The target was a GIY-YIG nuclease family protein from the PVC group.

Target sequence: MGIRIGRWTFQGPYTSPDSLEDRPGVYAVLDSAASQYSLLDCGESATVKTRLEAHDRADCWARTARGRVVYAALYTPNLRAPDRREIEREIREQYSPPCGDR

Starting minibinder sequence: NSPEEQVKLIKLMMEELKKFVKENGLKLSIKQFDDAMSALIELFVVYSKIYGFENKDEGLLKLMKDPKFRKELLEAVKKIMQ

Computed backbone of the complex, before any changes:
């Protein structure tokens, strides 16, 4: 199961963080509406599942989504945090998601 | 490492970091804790190459009791909190 975001194929999307793993990676939060996906948020984490279970921007996702909030992850077990942030930066530049850019 | 082994080690690291943060009287946001996890993983990789742990779980537990390792981890966590 996979979804293309930028140059990468993310695993997902899933309706719950329970389907994700606590592994280093880049996560994507998507709005599933009208048979389409749009990017709500993107970030990196050492522990993707836990990060998404209690995310400080969850209110933004819920407020902004027109449909169902869904989750996807690109696991990067051999990348350090700066490398994951570079992936995040590229995706945010391409999609300009409404949540996360303070 | 298999994905399953990585998840198991990461879960142990999360448990140990929670204890470490509490023992040092620190309060971290969810984002700061995540950054601290990245720091812990990177430090563990460095020390694992030096010590050559056969069992990564046992290696981690030994490092979390080692004063030098604890000092380096504390310094990294405090920098994240700034």
């Amino acid at each position: 199961m996979g979804i293309r975001i930028g140059r990468w194929t993310f695993q997902g999307p899933y309706t719950s963080p329970d389907s994700l793993e606590d592994r280093p990676g880049v996560y994507a939060v998507l709005d599933s509406a009208a048979s389409q996906y749009s990017l709500l948020d993107c970030g990196e984490s050492a522990t993707v599942k836990t990060r998404l279970e209690a995310h400080d921007r969850a209110d933004c996702w819920a407020r902004t989504a027109r449909g169902r909030v869904v989750y996807a992850a690109l696991y990067t077990p051999n990348l350090r945090a700066p490398d994951r942030r570079e992936i995040e930066r590229e995706i945010r530049e391409q999609y300009s998601p409404p949540c996360g850019d303070r | 490492n298999s994905p399953e082994e990585q998840v198991k080690l990461i879960k142990l690291m999360m448990e140990e970091l929670k204890k470490f943060v509490k023992e040092n009287g620190l309060k971290l946001s969810i984002k700061q804790f995540d950054d601290a996890m990245s720091a812990l993983i990177e430090l563990f990789v460095v020390y694992s190459k030096i010590y050559g742990f056969e069992n990564k779980d046992e290696g981690l537990l030994k490092l979390m009791k080692d004063p030098k390792f604890r000092k380096e981890l504390l310094e990294a966590v405090k920098k994240i909190m700034q």

All structures and effects on binding described here were computed, not measured.

If Q6H was made in the starting design, the binder was predicted to bind the target worse. In helix 1, Q6 had hydrogen-bonded to target R23. Histidine lay against target P24 and P77 instead, and binder P3 also lost its contact with R23. The new packing apparently did not repay the loosened hold on the arginine, and the starting design remained the current lead.

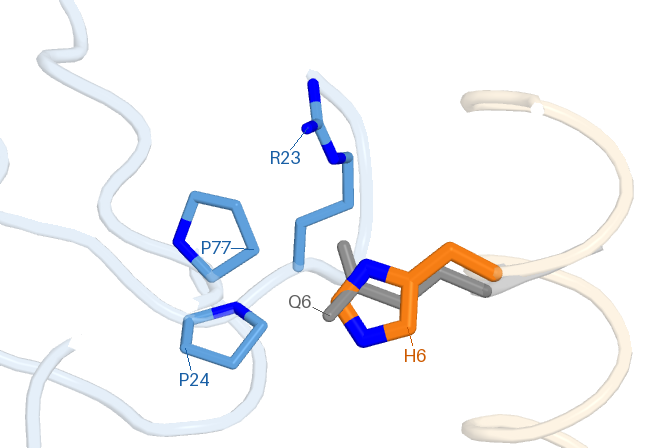
Q6H beside target R23, P24 and P77, with the old side chain in gray, the new one in orange and target residues in blue. Each close-up shows one of several predicted models, with close polar atoms joined by dashes; the discussion ignores those that don't recur across predictions.

S38W, compared with the current lead, was predicted to reduce affinity sharply. The small S38 in helix 2 had formed a hydrogen bond with target R84, whereas the tryptophan design could not be placed reliably on the target. A bulky indole probably did not fit the space used by serine.

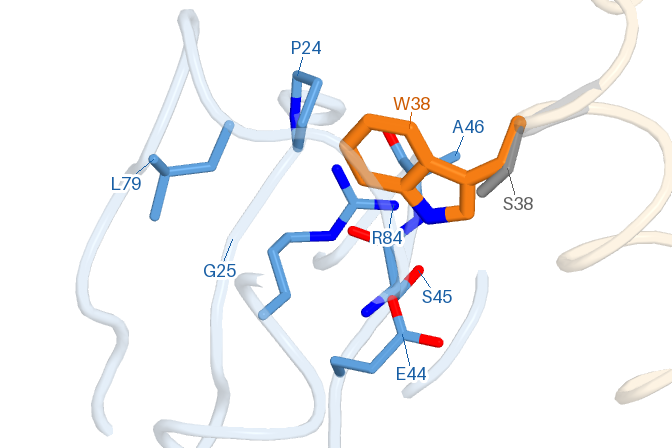
S38W laid onto the earlier design's pose, with target P24, G25, E44, S45, A46, L79 and R84.

Carrying M14Q, the binder was improved in predicted binding. M14 in helix 1 had rested against target D22 and T47. Glutamine kept the T47 contact and added a hydrogen bond to target T50, suggesting that an amide suited these threonines better than a nonpolar side chain of similar length. Elsewhere, binder I10 gained contact with target P24, while V7 and D34 lost their packing against target E21 and R51, respectively. This design became the current lead.

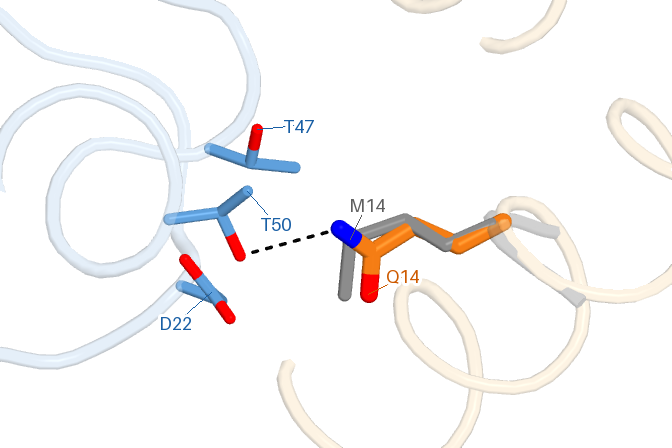
M14Q with target D22, T47 and T50.

If P3Y/V7S/I10A/I30G was introduced, the binder was expected to bind far worse. P3 and V7 had lain against target R23, I10 had met target D22 and P24, and I30 had grazed target R51 and A54. No dependable binding arrangement emerged afterward. Three of the substitutions removed nonpolar surface, a plausible cause, although no single one could be blamed.

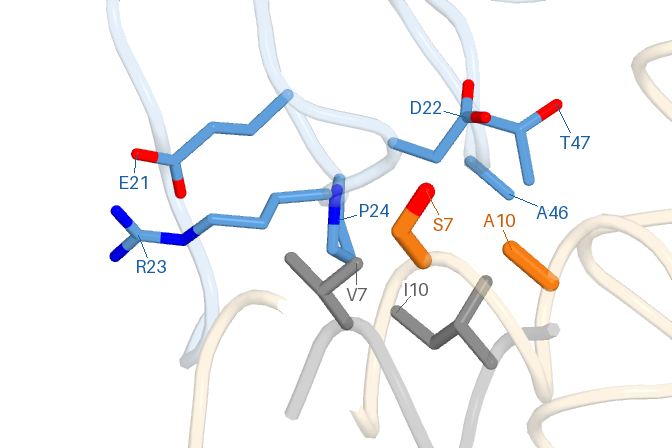
I10A and V7S with target E21, D22, R23, P24, A46 and T47.

Q6E/I10V/I30P/V45P was predicted to enhance affinity relative to the current lead. Where Q6 had hydrogen-bonded to target R23, E6 formed a salt bridge with it and packed against both R23 and target P77. The smaller V10 only brushed target D22, A46 and T47. In helix 2, P30 lightly touched target A54, position 45 still had no steady partner, and K31 gained packing against target R51. Pairing a carboxylate with the arginine was an attractive explanation, but its contribution was not isolated. All four substitutions were carried forward.

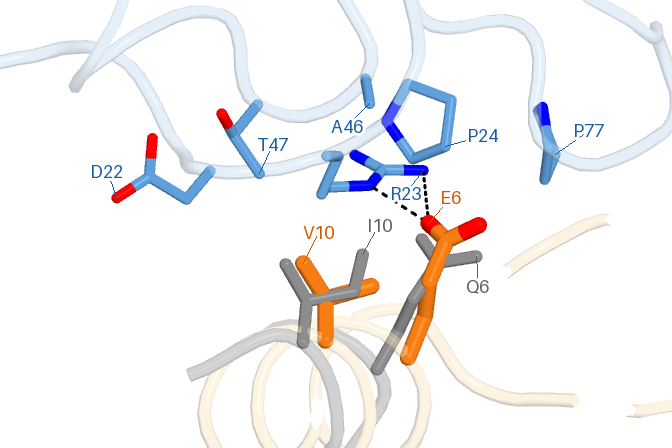
Q6E and I10V with target D22, R23, P24, A46, T47 and P77.

Carrying E42F, the binder was greatly impaired in modelled binding. E42 in helix 2 had packed against target R80 and hydrogen-bonded to the backbone of target A81. Phenylalanine preserved the packing but had no polar group to make that bond, and binder P3 and E6 also lost their packing on target R23. Covering R80 alone seemed insufficient.

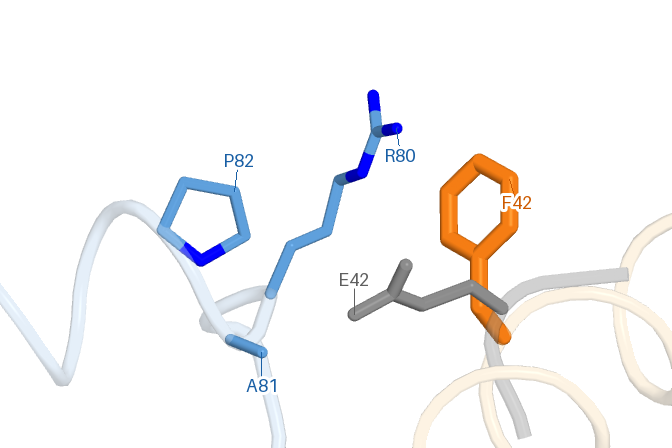
E42F with target R80, A81 and P82.

If D34E was made, the binder was predicted to bind far worse. D34 in helix 2 had sat against target S45, hydrogen-bonding to it and to the backbone of target A46. With glutamate, the model gave no trustworthy complex. Since the charge was unchanged, the extra methylene probably put the carboxylate out of position for these bonds.

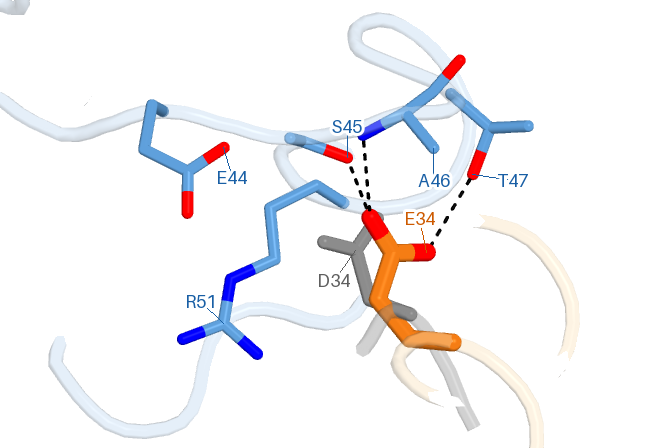
D34E with target E44, S45, A46, T47 and R51.

I41V, compared with the current lead, was predicted to lower affinity greatly. I41 in helix 2 had only skimmed target P24 and A46, and the shorter valine made no lasting contact. Reach may have mattered here, but such light contacts did not explain the size of the loss.

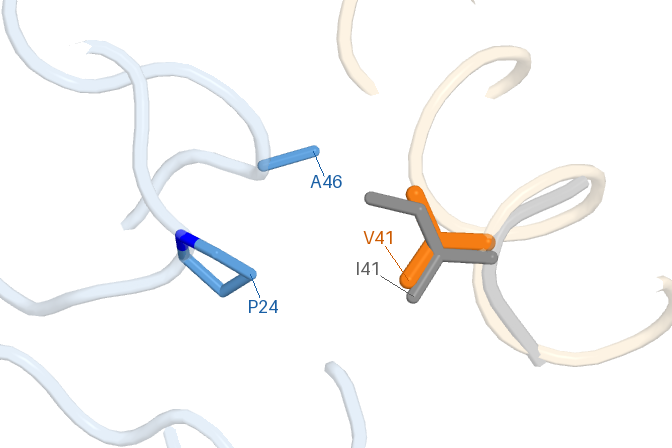
I41V with target P24 and A46.

With M37Y, the binder was severely impaired in computed binding. M37 in helix 2 had made glancing contact with target A46 and T47, while the tyrosine design had no convincing placement. A rigid ring may have been too large for a space that accepted flexible methionine.

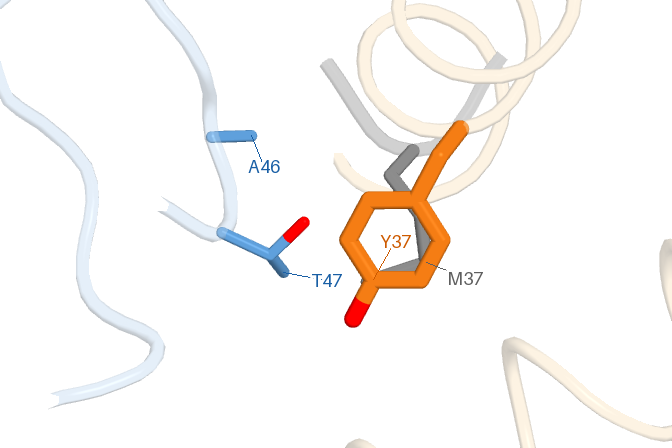
M37Y with target A46 and T47.

If E6W was made, the binder was expected to bind worse. Tryptophan gave up the salt bridge to target R23, instead packing against target P24 and hydrogen-bonding to the backbone of target D22. Binder P3 and V7 also lost contact with R23, although D34 regained packing on target R51. As with histidine, an aromatic residue here found new partners, apparently at the expense of a more useful one.

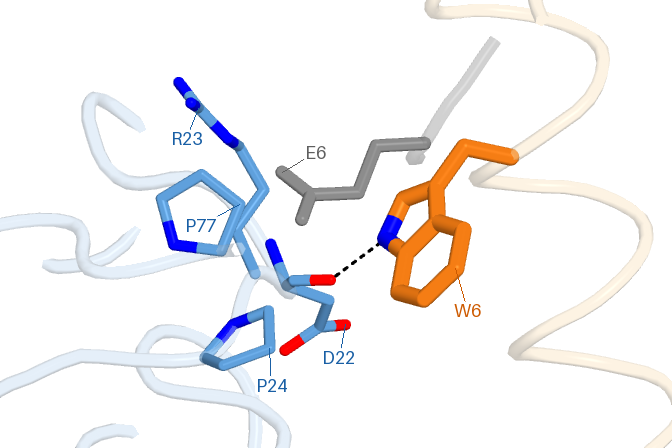
E6W with target D22, R23, P24 and P77.

K31H was predicted to reduce affinity relative to the current lead. K31 in helix 2 had lain against target R51, close to the like charge of target R85. Histidine kept the packing, added a hydrogen bond to R51 and removed the close pairing of positive charges. These changes looked favorable, so the contacts did not account for the result.

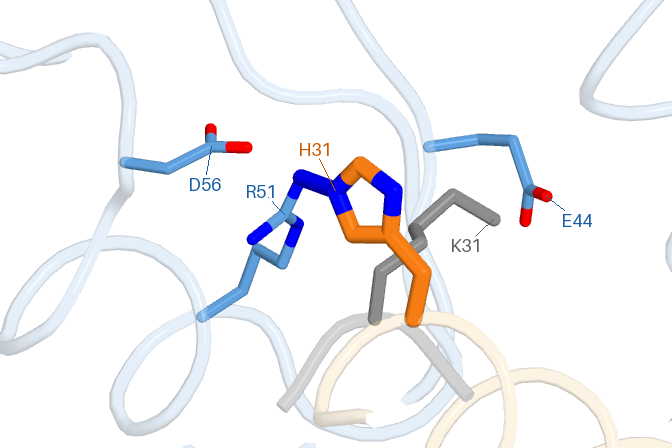
K31H with target E44, R51 and D56.

Carrying E6R/D35A/S38Q/E42D, the binder was much weaker in predicted binding. E6 and D35 had formed salt bridges with target R23 and R85, while S38 and E42 had hydrogen-bonded to target R84 and the backbone of target A81. The new design had no reliable bound position. Removing two acids that faced arginines, and making one of those positions positive, probably spoiled the charge match, though the four effects could not be separated.

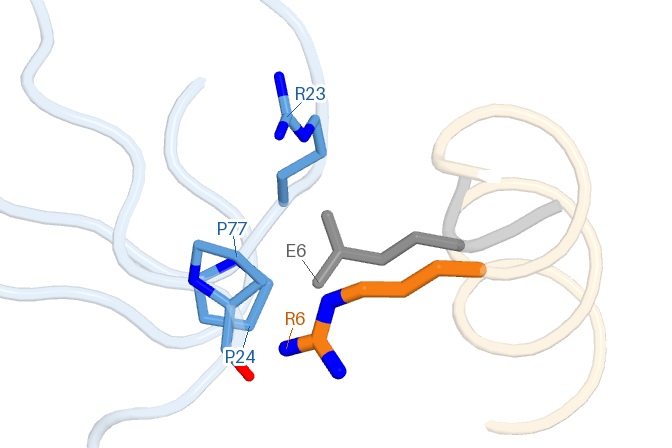
E6R laid onto the earlier design's pose, with target R23, P24 and P77.

If E6Y/V7E/V10I/S38Q was introduced, the binder was predicted to bind far worse. E6 and V7 had both engaged target R23, V7 had also met target E21, V10 had made only light contacts, and S38 had bonded to target R84. The resulting complex was too uncertain to interpret. Loss of the E6 salt bridge, a new acid near target E21 or crowding at position 38 could each have contributed.

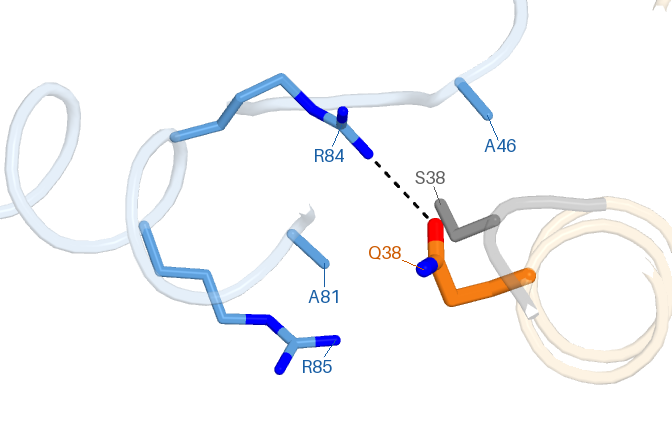
S38Q with target A46, A81, R84 and R85.

P3I/E6L/D34Q/S38I, compared with the current lead, was predicted to weaken affinity markedly. P3 and E6 had held target R23, D34 had bonded to target S45 and A46, and S38 to target R84. No credible docking was found for the new design. Leucine and isoleucine side chains cannot form salt bridges or hydrogen bonds, so the loss likely reflected several polar contacts disappearing together.

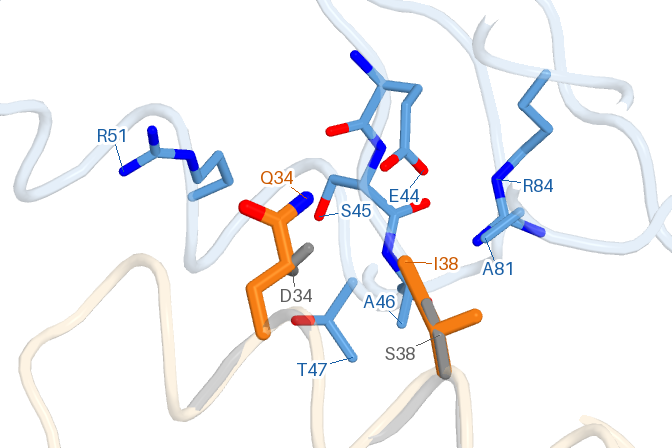
D34Q and S38I laid onto the earlier design's pose, with target E44, S45, A46, T47, R51, A81 and R84.

Carrying I50K, the binder was improved in modelled binding. Neither isoleucine nor lysine at this helix 2 position made steady contact with the target, so the interface offered no explanation. Lysine may simply have suited that part of the binder better. This design became the current lead.

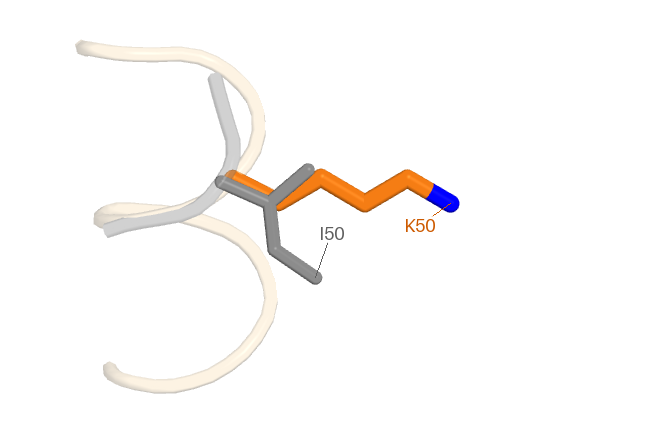
I50K, with no target residue close enough to be drawn.

If D57E was made, the binder was expected to bind about equally well. Position 57 in helix 3 had no stable target contact with either acid, consistent with a conservative change away from the interface. The substitution was not retained.

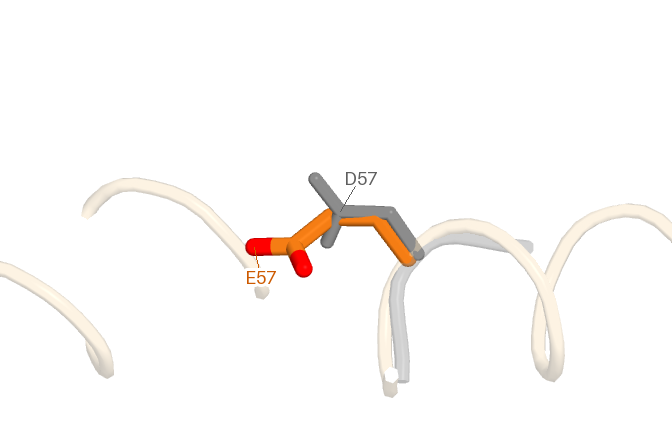
D57E, with no target residue near enough to be shown.

I41Q was predicted to roughly preserve the affinity of the current lead. In place of isoleucine's faint contacts with target P24 and A46, glutamine packed against A46 and hydrogen-bonded to its backbone, while binder V10 gained packing on target D22. Together with the valine result, this suggested that reach mattered more than polarity at position 41. The cost of removing water from the amide may have offset the new bond, and I41 was kept.

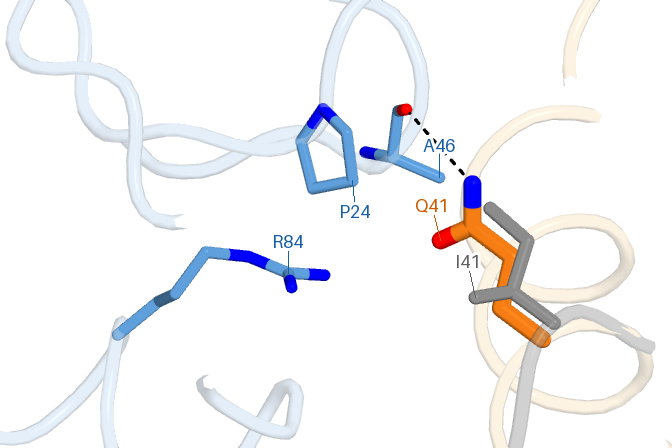
I41Q with target P24, A46 and R84.

Carrying P30F, the binder was impaired in predicted binding. In the current lead, P30 had only grazed target R51. Phenylalanine settled against target A54, but the neighboring binder K31 lost its packing on R51. The larger ring seemed to gain one contact by disturbing another.

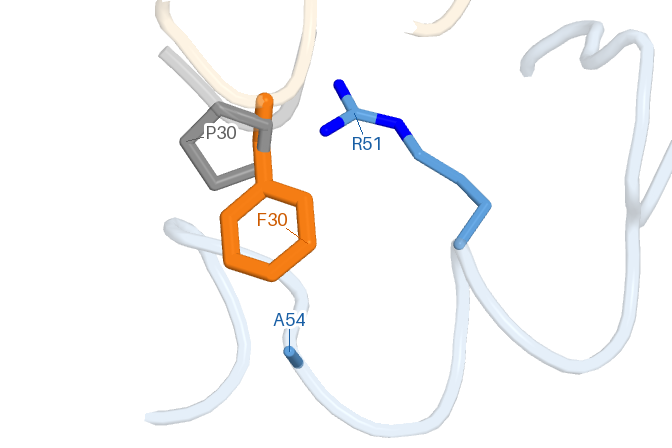
P30F with target R51 and A54.

The best design overall carried Q6E/I10V/M14Q/I30P/V45P/I50K. It had a confidently modelled interface and was predicted to bind far better than the starting design.

Final sequence: NSPEEEVKLVKLMQEELKKFVKENGLKLSPKQFDDAMSALIELFPVYSKKYGFENKDEGLLKLMKDPKFRKELLEAVKKIMQ

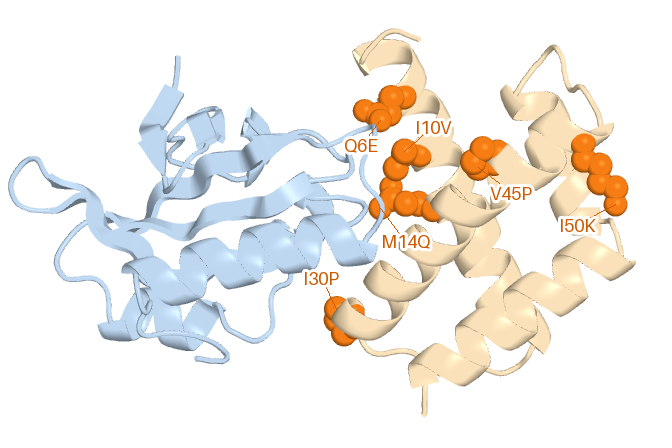
The whole final complex, with the target in pale blue, the binder in pale orange and side chains that differ from the start as orange spheres.

Against this target, the predictions favored a largely polar interface carried by two helices. On helix 1, they favored glutamate at position 6 to pair with target R23, compact nonpolar P3 and V7 to pack against the same arginine, and glutamine at position 14 to hydrogen-bond to target T50. On helix 2, they favored the short acid D34 for target S45 and A46, the small polar S38 for target R84, and E42 for target R80 and the A81 backbone. Lysine was preferred to histidine at position 31, beside target R51. Binder D35 supplied a salt bridge to target R85, although it was never tested alone.

Around these contacts, the predictions favored a side chain at position 41 long enough to reach target A46 and, away from the interface, lysine at position 50. They argued against aromatic replacements at positions 6, 30, 37, 38 and 42, against lengthening D34 or shortening I41, and against removing several polar contacts at once.